Student: A leucine set among charged residues on a helix marks this site on the ribonuclease VapC. The target sequence is: MFIDASAFCAVLLGEPERDLLLEQMISASHAYTSAIAVWETVRALSREADREIQQASMMVETLVDAIDAELVAIGMAEQRLAVEAFERFGKGRHPAALNMGDCFAYACARRLNVPLLFKGNDFSRTDIGVVG

The starting binder, a nanobody, is: QVQLQESGGGLVQAGGSLRLSCAASGNISTIVRMGWYRQAPGKERELVAGISGRGRTDYADSVKGRFTISRDNAKNTVYLQMNSLKPEDTAVYYCAVEVFSPKEAGFLDIYWGQGTQVTVSS

The two are predicted to dock like this:
Amino acid sequence: MFIDASAFCAVLLGEPERDLLLEQMISASHAYTSAIAVWETVRALSREADREIQQASMMVETLVDAIDAELVAIGMAEQRLAVEAFERFGKGRHPAALNMGDCFAYACARRLNVPLLFKGNDFSRTDIGVVG
Amino acid sequence: QVQLQESGGGLVQAGGSLRLSCAASGNISTIVRMGWYRQAPGKERELVAGISGRGRTDYADSVKGRFTISRDNAKNTVYLQMNSLKPEDTAVYYCAVEVFSPKEAGFLDIYWGQGTQVTVSS
Repeated sequence: MFIDASAFCAVLLGEPERDLLLEQMISASHAYTSAIAVWETVRALSREADREIQQASMMVETLVDAIDAELVAIGMAEQRLAVEAFERFGKGRHPAALNMGDCFAYACARRLNVPLLFKGNDFSRTDIGVVG
Repeated sequence: QVQLQESGGGLVQAGGSLRLSCAASGNISTIVRMGWYRQAPGKERELVAGISGRGRTDYADSVKGRFTISRDNAKNTVYLQMNSLKPEDTAVYYCAVEVFSPKEAGFLDIYWGQGTQVTVSS
């Protein structure tokens, strides 16, 4: 599975979905994420939980390491797929209203041919495979 | 809120083998890592071996090739097979589990077993 920032945020902010999402992360045969998803999660924790940036970064790194997630590289193939995702599903273009981070999560999941783990409704209005 | 039940320690001659086991019960759905630590007299507690839910293993350099950690996810039980034991392996061995803290979602809590003595005689 590829783990979007929205799923990490739900876990680290203690949202109602925390235990279900964490169980899915731990039990997956392969867990992937990206530097963009990690960065977005750090920023969200800093804002939502009033954390210093370094503490928020440590929290995200602890979760990523604990679930044994692999950070995948983002190169030209992922960039092209992210641009395609924005054209098809982007904010202001489609009801899914994907932002930049969403488009890269979509692109990485497509390139790896794996389902996406997320919270919210954005990706459910796309053609991406979803976890559970 | 995790309970740990250890077994398998004892006295063994150098070159011998022992198998430690540790069963976790209670609130186990948030366990991310299980493992074994040891503490010899006058020394700090050190990691011996750890295993993730996906089966990724870590070993201290001093035990690589001699010790094997394994995990039965259905039983939430971790095992340490200790082969080719040396007198320097003599220590109290502690089972440990790491869970996501219910108080602080981005932090890990660690639960410790009571410890079991392993003594390797020459």

With each chain numbered sequentially, that leucine is Leu22. How does the nanobody meet it?

Tutor: Binder Thr30 and Phe100 lie against it, while binder Val32 rests on target Ile26 and Ala66. All the structures and binding changes here are computed, and none is measured. Each mutant is built on and compared with the reference, the best design so far.

Student: Do p.Arg54Phe, p.Ser101Arg and p.Ala105Met together weaken or strengthen the binder's grip?

Tutor: They are predicted to weaken it. In the reference, binder Arg54 in CDR2 hydrogen-bonds to the backbone of target Met25, Ala28 and Ile67. In CDR3, the Ser101 backbone bonds to target Arg18, and Ala105 touches target Leu12. Phenylalanine cannot donate arginine's hydrogen bonds, but the mutant has no reliable pose, and no single mutation can be blamed.

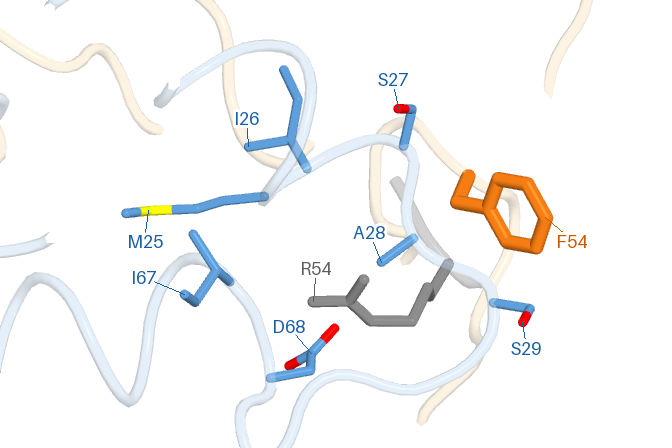
The p.Arg54Phe site near target Met25, Ala28 and Ile67, with the old side chain gray, the new one orange and target residues blue. The close-ups each come from a single predicted structure, whose polar contacts are dashed; a bond that most other predictions lack is treated as absent in the text.

Student: Would you expect p.Arg54Asn alone to help the binder engage?

Tutor: No, predicted engagement is about the same, so the reference stays. Asparagine is polar but much shorter, and its placement is uncertain. Arginine's bonds to the target backbone may be worth less than they appear.

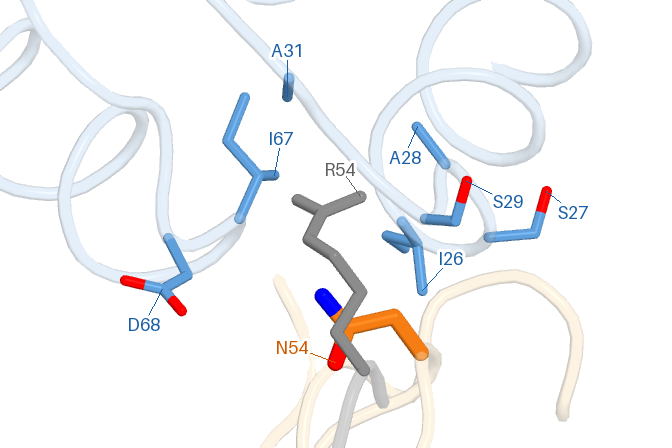
The p.Arg54Asn site near target Ala28, Ile67 and Asp68.

Student: What is your verdict on p.Val32Trp with p.Phe100Tyr: help, hindrance or neither?

Tutor: A predicted hindrance. Binder Val32 fits against target Ile26 and Ala66, and binder Phe100 against target Leu22 and Leu63. Both replacements add bulk at this hydrophobic surface, tryptophan especially. Crowding is plausible, though there is no dependable pose to show it.

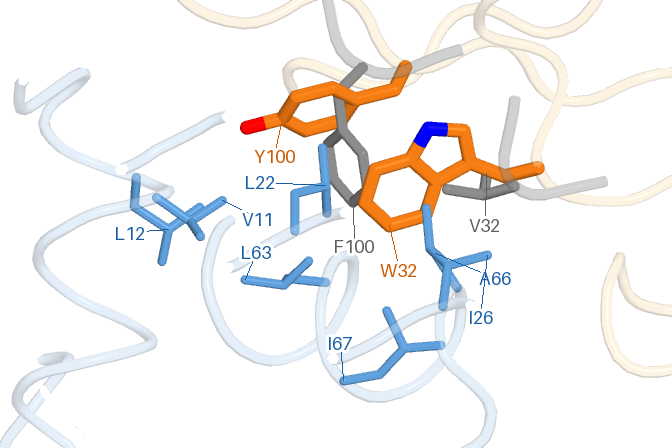
The p.Val32Trp and p.Phe100Tyr sites with target Leu22, Ile26, Leu63 and Ala66.

Student: Do p.Ser101Leu, p.Phe107Leu and p.Leu108Phe loosen or tighten the grip?

Tutor: They loosen it, in the model. In the reference's CDR3, Ser101 bonds through its backbone to target Arg18, Phe107 leans on target Met59, and Leu108 on target Thr62. The swap keeps the last two positions hydrophobic, so shape may matter, or the loss may come from Leu101. The new contacts are unresolved.

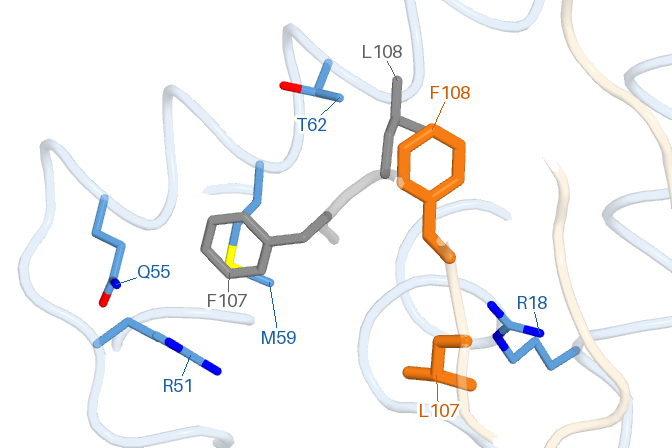
The p.Phe107Leu and p.Leu108Phe sites, laid onto the earlier pose, near target Met59 and Thr62.

Student: Should p.Arg56Trp help engagement?

Tutor: No, it is expected to hinder it. Binder Arg56 lies against target Asp68 and forms a salt bridge with it. Tryptophan cannot be placed with confidence, but it has no charge to offer the carboxylate, which probably explains the loss.

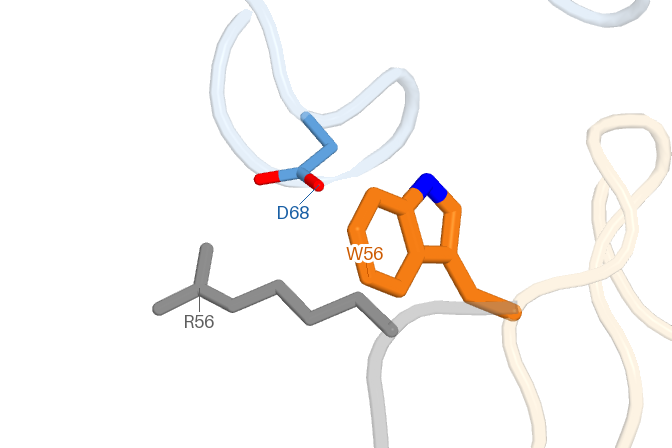
The p.Arg56Trp site beside target Asp68.

Student: Are p.Ser29Arg and p.Thr30Phe a help, a hindrance or neither?

Tutor: A help, by prediction, and both enter the reference. In CDR1, Ser29 only grazes target Ile26, whereas Arg29 forms salt bridges with target Asp19 and Glu23. Binder Thr30 touches target Leu22, while Phe30 spreads across target Asp19, Leu22, Glu23 and Ile26. This helix presents acidic and hydrophobic side chains together, and the pair seems to match both, although their shares of the gain cannot be separated.

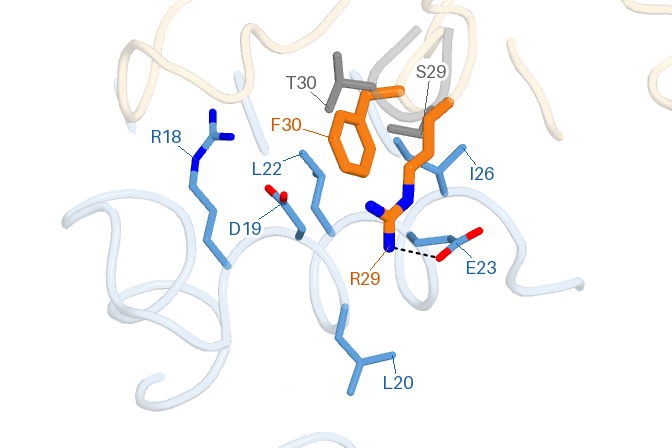
The p.Ser29Arg and p.Thr30Phe sites with target Asp19, Leu22, Glu23 and Ile26.

Student: Do p.Val32Asn and p.Arg56Asn weaken or strengthen the hold?

Tutor: They weaken the predicted hold, and no trustworthy pose emerges. A polar amide replaces the valine that meets target Ile26 and Ala66, and a neutral one replaces the arginine paired with target Asp68. Either mismatch could be responsible.

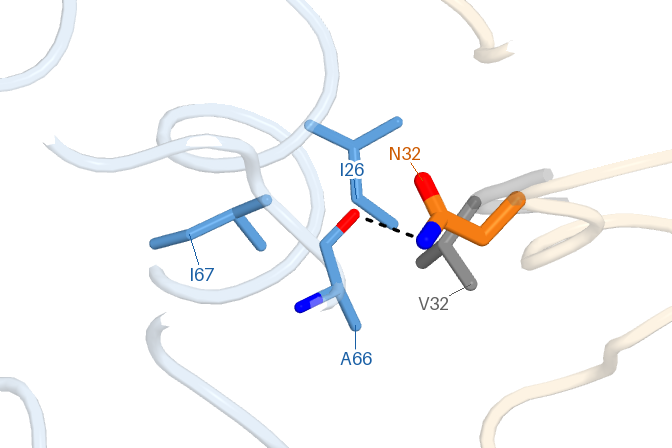
The p.Val32Asn site near target Ile26, Ala66 and Ile67.

Student: Would you expect p.Val32Tyr, p.Arg54His and p.Gly106Leu to help?

Tutor: No, they are predicted to hinder engagement greatly. Binder Val32 sits on target Ile26 and Ala66, binder Arg54 now bonds to the backbone of target Asp68, and binder Gly106 skims target Leu12 and Met59. Tyrosine might crowd the first patch, histidine has less reach, and leucine could restrict the loop. Without a credible pose, these remain guesses.

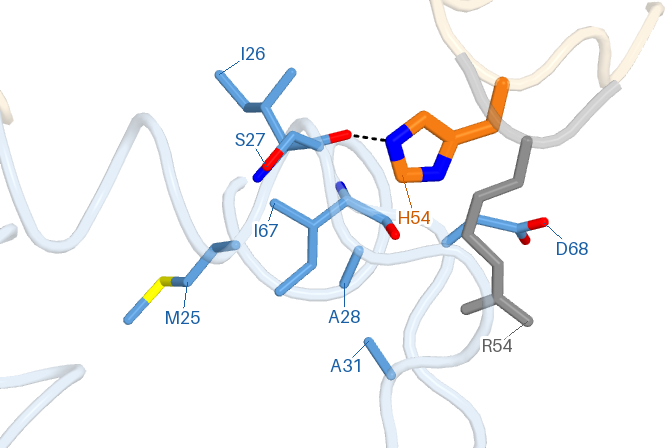
The p.Arg54His site near target Ala28, Ile67 and Asp68.

Student: What is your verdict on p.Phe100Tyr by itself?

Tutor: A computed help, and it is carried forward. The ring keeps its contacts with target Leu22, Leu63 and Ala66, so these do not explain the gain. Elsewhere, binder Pro102 settles on target Arg18 and Leu22, and binder Ser52 on target Asp68, while binder Ala105 leaves target Leu12. A small repositioning may be the benefit. This also casts suspicion on Trp32 in the earlier pairing, although the reference differs.

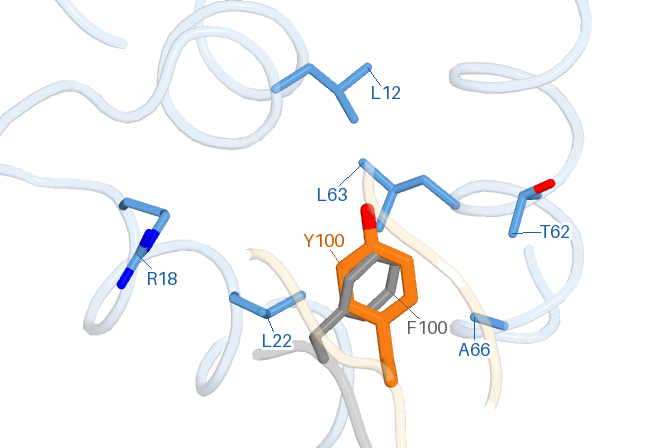
The p.Phe100Tyr site with target Leu22, Leu63 and Ala66.

Student: Does p.Phe30Arg weaken or strengthen the grip?

Tutor: It weakens the modelled grip sharply. Binder Arg30 still touches target Leu22 and Ile26 and gains a salt bridge to target Asp19, but gives up target Glu23. Meanwhile, binder Arg29 loses its own bridge to that aspartate, and binder Arg33 loses a hydrogen bond to the backbone of target Asp65. The neighbouring arginines apparently compete for one acid, and a flexible chain probably covers the hydrophobic patch less well than a ring.

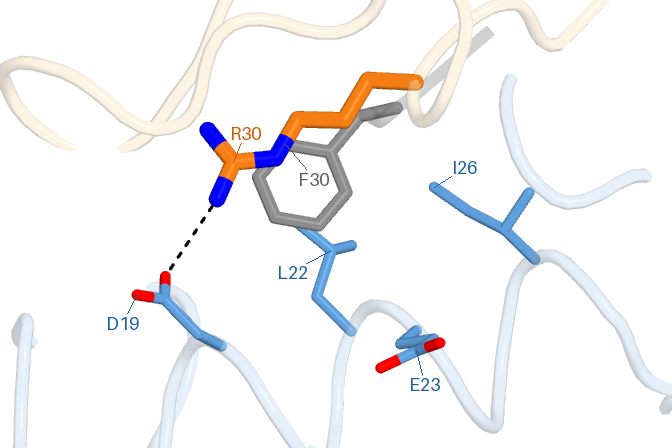
The p.Phe30Arg site with target Asp19, Leu22, Glu23 and Ile26.

Student: Should p.Arg54Gly help the binder engage?

Tutor: Yes, it is predicted to help, and it joins the reference. Binder Arg54 touches target Ser29 and holds target Asp68 by a salt bridge and a hydrogen bond. Glycine instead makes a backbone-to-backbone hydrogen bond with target Ile26. The gain comes even though binder Arg33 loses its bonds to target Asp65 and binder Ser52 leaves target Asp68. Perhaps glycine's small size and flexibility let CDR2 sit more comfortably at the helix end.

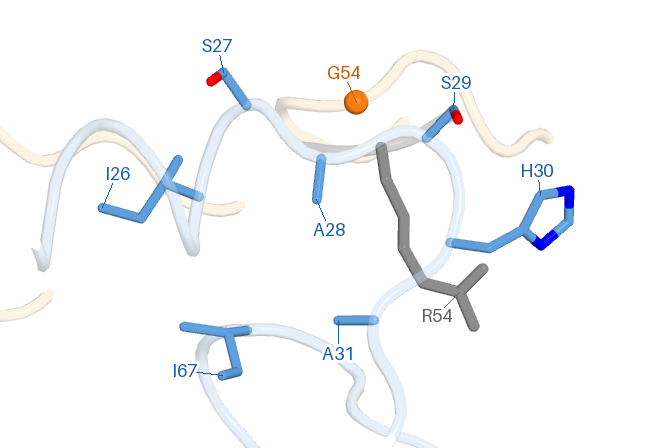
The p.Arg54Gly site near target Ile26, Ser27, Ala28 and Ser29.

Student: How do you judge p.Val32Thr, p.Gly54Arg and p.Ala105Gly together?

Tutor: A hindrance, in the model. Binder Thr32 keeps valine's partners but brings a hydroxyl to a nonpolar patch, and binder Gly105 mostly loses alanine's contact with target Met59. Binder Arg54 retains the backbone bond to target Ile26 and recovers target Ser29 and Asp68, while binder Arg33 bridges to target Asp65 and Asp68. The added salt bridges evidently do not offset the combined cost.

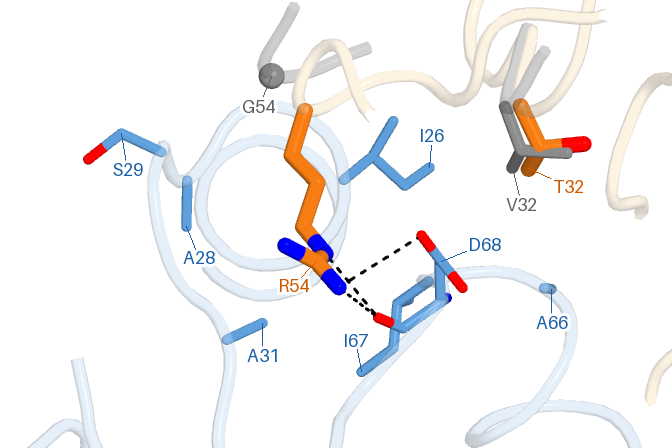
The p.Gly54Arg and p.Val32Thr sites with target Ile26, Ala66 and Asp68.

Student: Do p.Gly54Asn and p.Gly106Gln loosen or tighten the hold?

Tutor: They are computed to loosen it. Binder Asn54 preserves the backbone bond to target Ile26. Binder Gly106 hardly reaches target Thr62, whereas Gln106 bonds to it through the backbone and rests on target Gln55 and Met58. Binder Tyr100 also gains target Thr62, but binder Phe30 loses target Glu23. These contacts do not clearly explain the decline.

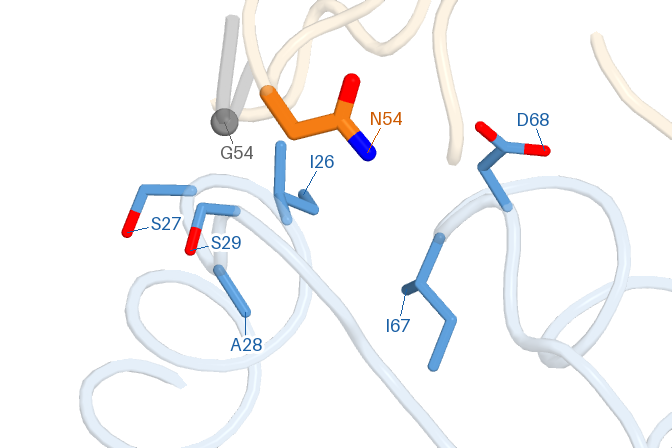
The p.Gly54Asn site near target Ile26, Ser29 and Asp68.

Student: Would you expect p.Pro102Phe to help?

Tutor: No, modelled engagement seems unaffected, and the reference keeps proline. Either ring lies against target Arg18 and Leu22, so the larger one finds no new partner.

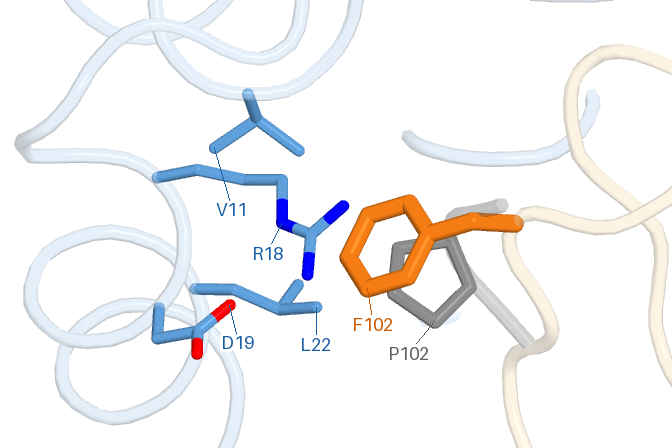
The p.Pro102Phe site beside target Arg18 and Leu22.

Student: Are p.Phe30Trp, p.Gly53Leu and p.Tyr100Ala a help, a hindrance or neither?

Tutor: A large predicted hindrance, and the binder adopts a different pose. Binder Trp30 meets target Met59 instead of the patch around target Leu22. Binder Gly53 only brushes target Ile26 and Ser27, whereas Leu53 contacts target Leu13 and Ala49, with a backbone bond to the former. Binder Ala100 has no stable partner. Losing tyrosine's ring may remove an anchor, but the other mutations could also drive the shift.

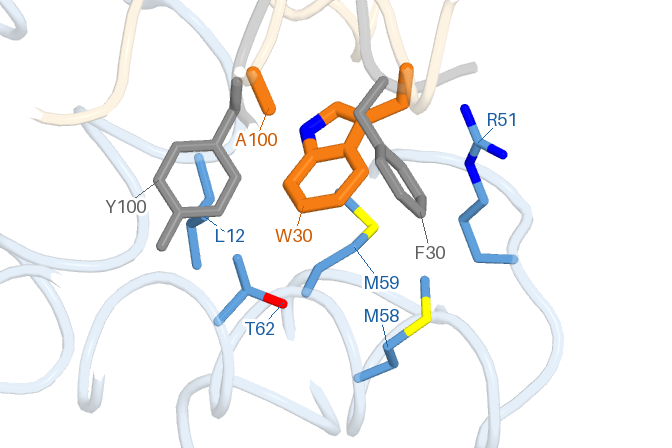
The p.Phe30Trp and p.Tyr100Ala sites, with the old binder laid onto the new pose, near target Leu12, Met59 and Thr62.

Student: Do p.Pro102Phe, p.Phe107Ser and p.Leu108Val weaken or strengthen the grip?

Tutor: They strengthen the predicted grip, and this mutant becomes the reference. Binder Phe102 keeps proline's contacts with target Arg18 and Leu22. Binder position 107 only skims target Thr62, before and after. Binder Leu108 rests on target Thr62 and Ala66, whereas Val108 scarcely reaches the alanine. Since p.Pro102Phe alone is neutral, trimming the other two side chains probably contributes, though no new contact shows how.

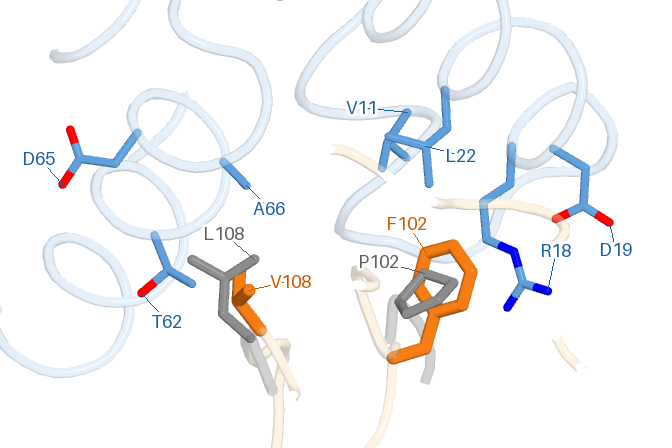
The p.Pro102Phe and p.Leu108Val sites with target Arg18, Leu22, Thr62 and Ala66.

Student: Should p.Ser107Glu help engagement?

Tutor: No, computed engagement is essentially unchanged, so serine stays. Both side chains make only glancing contact with target Thr62, and the added charge appears to find no partner.

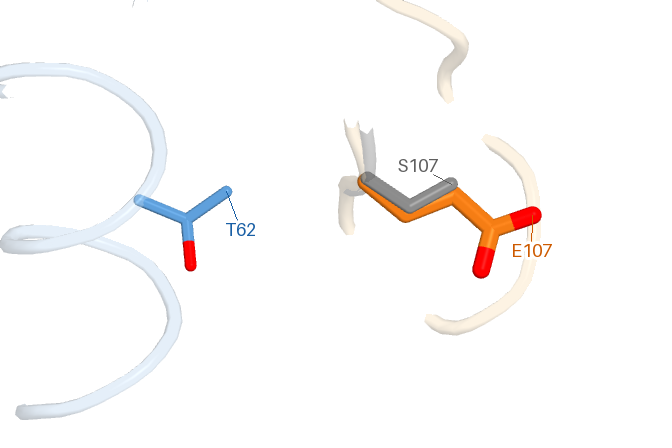
The p.Ser107Glu site beside target Thr62.

Student: Which design is best overall?

Tutor: The one carrying p.Ser29Arg, p.Thr30Phe, p.Arg54Gly, p.Phe100Tyr, p.Pro102Phe, p.Phe107Ser and p.Leu108Val. It is predicted to bind far better than the start, with a confidently modelled interface. Its sequence is: QVQLQESGGGLVQAGGSLRLSCAASGNIRFIVRMGWYRQAPGKERELVAGISGGGRTDYADSVKGRFTISRDNAKNTVYLQMNSLKPEDTAVYYCAVEVYSFKEAGSVDIYWGQGTQVTVSS

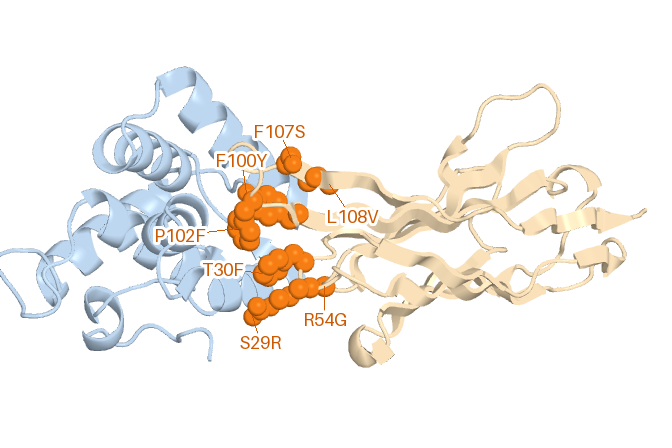
The whole final complex, with the target pale blue, the binder pale orange and side chains that differ from the start as orange spheres.

Student: What does this target want from a binder?

Tutor: The predictions favor aromatic rings around target Leu22, with binder Phe30 extending to target Ile26 and binder Tyr100 to target Leu63. Compact, nonpolar binder Val32 covers target Ile26 and Ala66. Positive charges suit the flanks, where binder Arg29 pairs with target Asp19 and Glu23, and binder Arg56 with target Asp68. Glycine is favored at binder position 54, bonding backbone to backbone. In CDR3, proline or phenylalanine serves at 102, Ala105 meets target Met59, and smaller residues at 107 and 108 do well in combination.

The predictions disfavor arginine at binder position 30 and losing the charge at 56. Every replacement of binder Val32 also fares worse, though always alongside other mutations. Extra salt bridges or bulk do not by themselves improve predicted binding.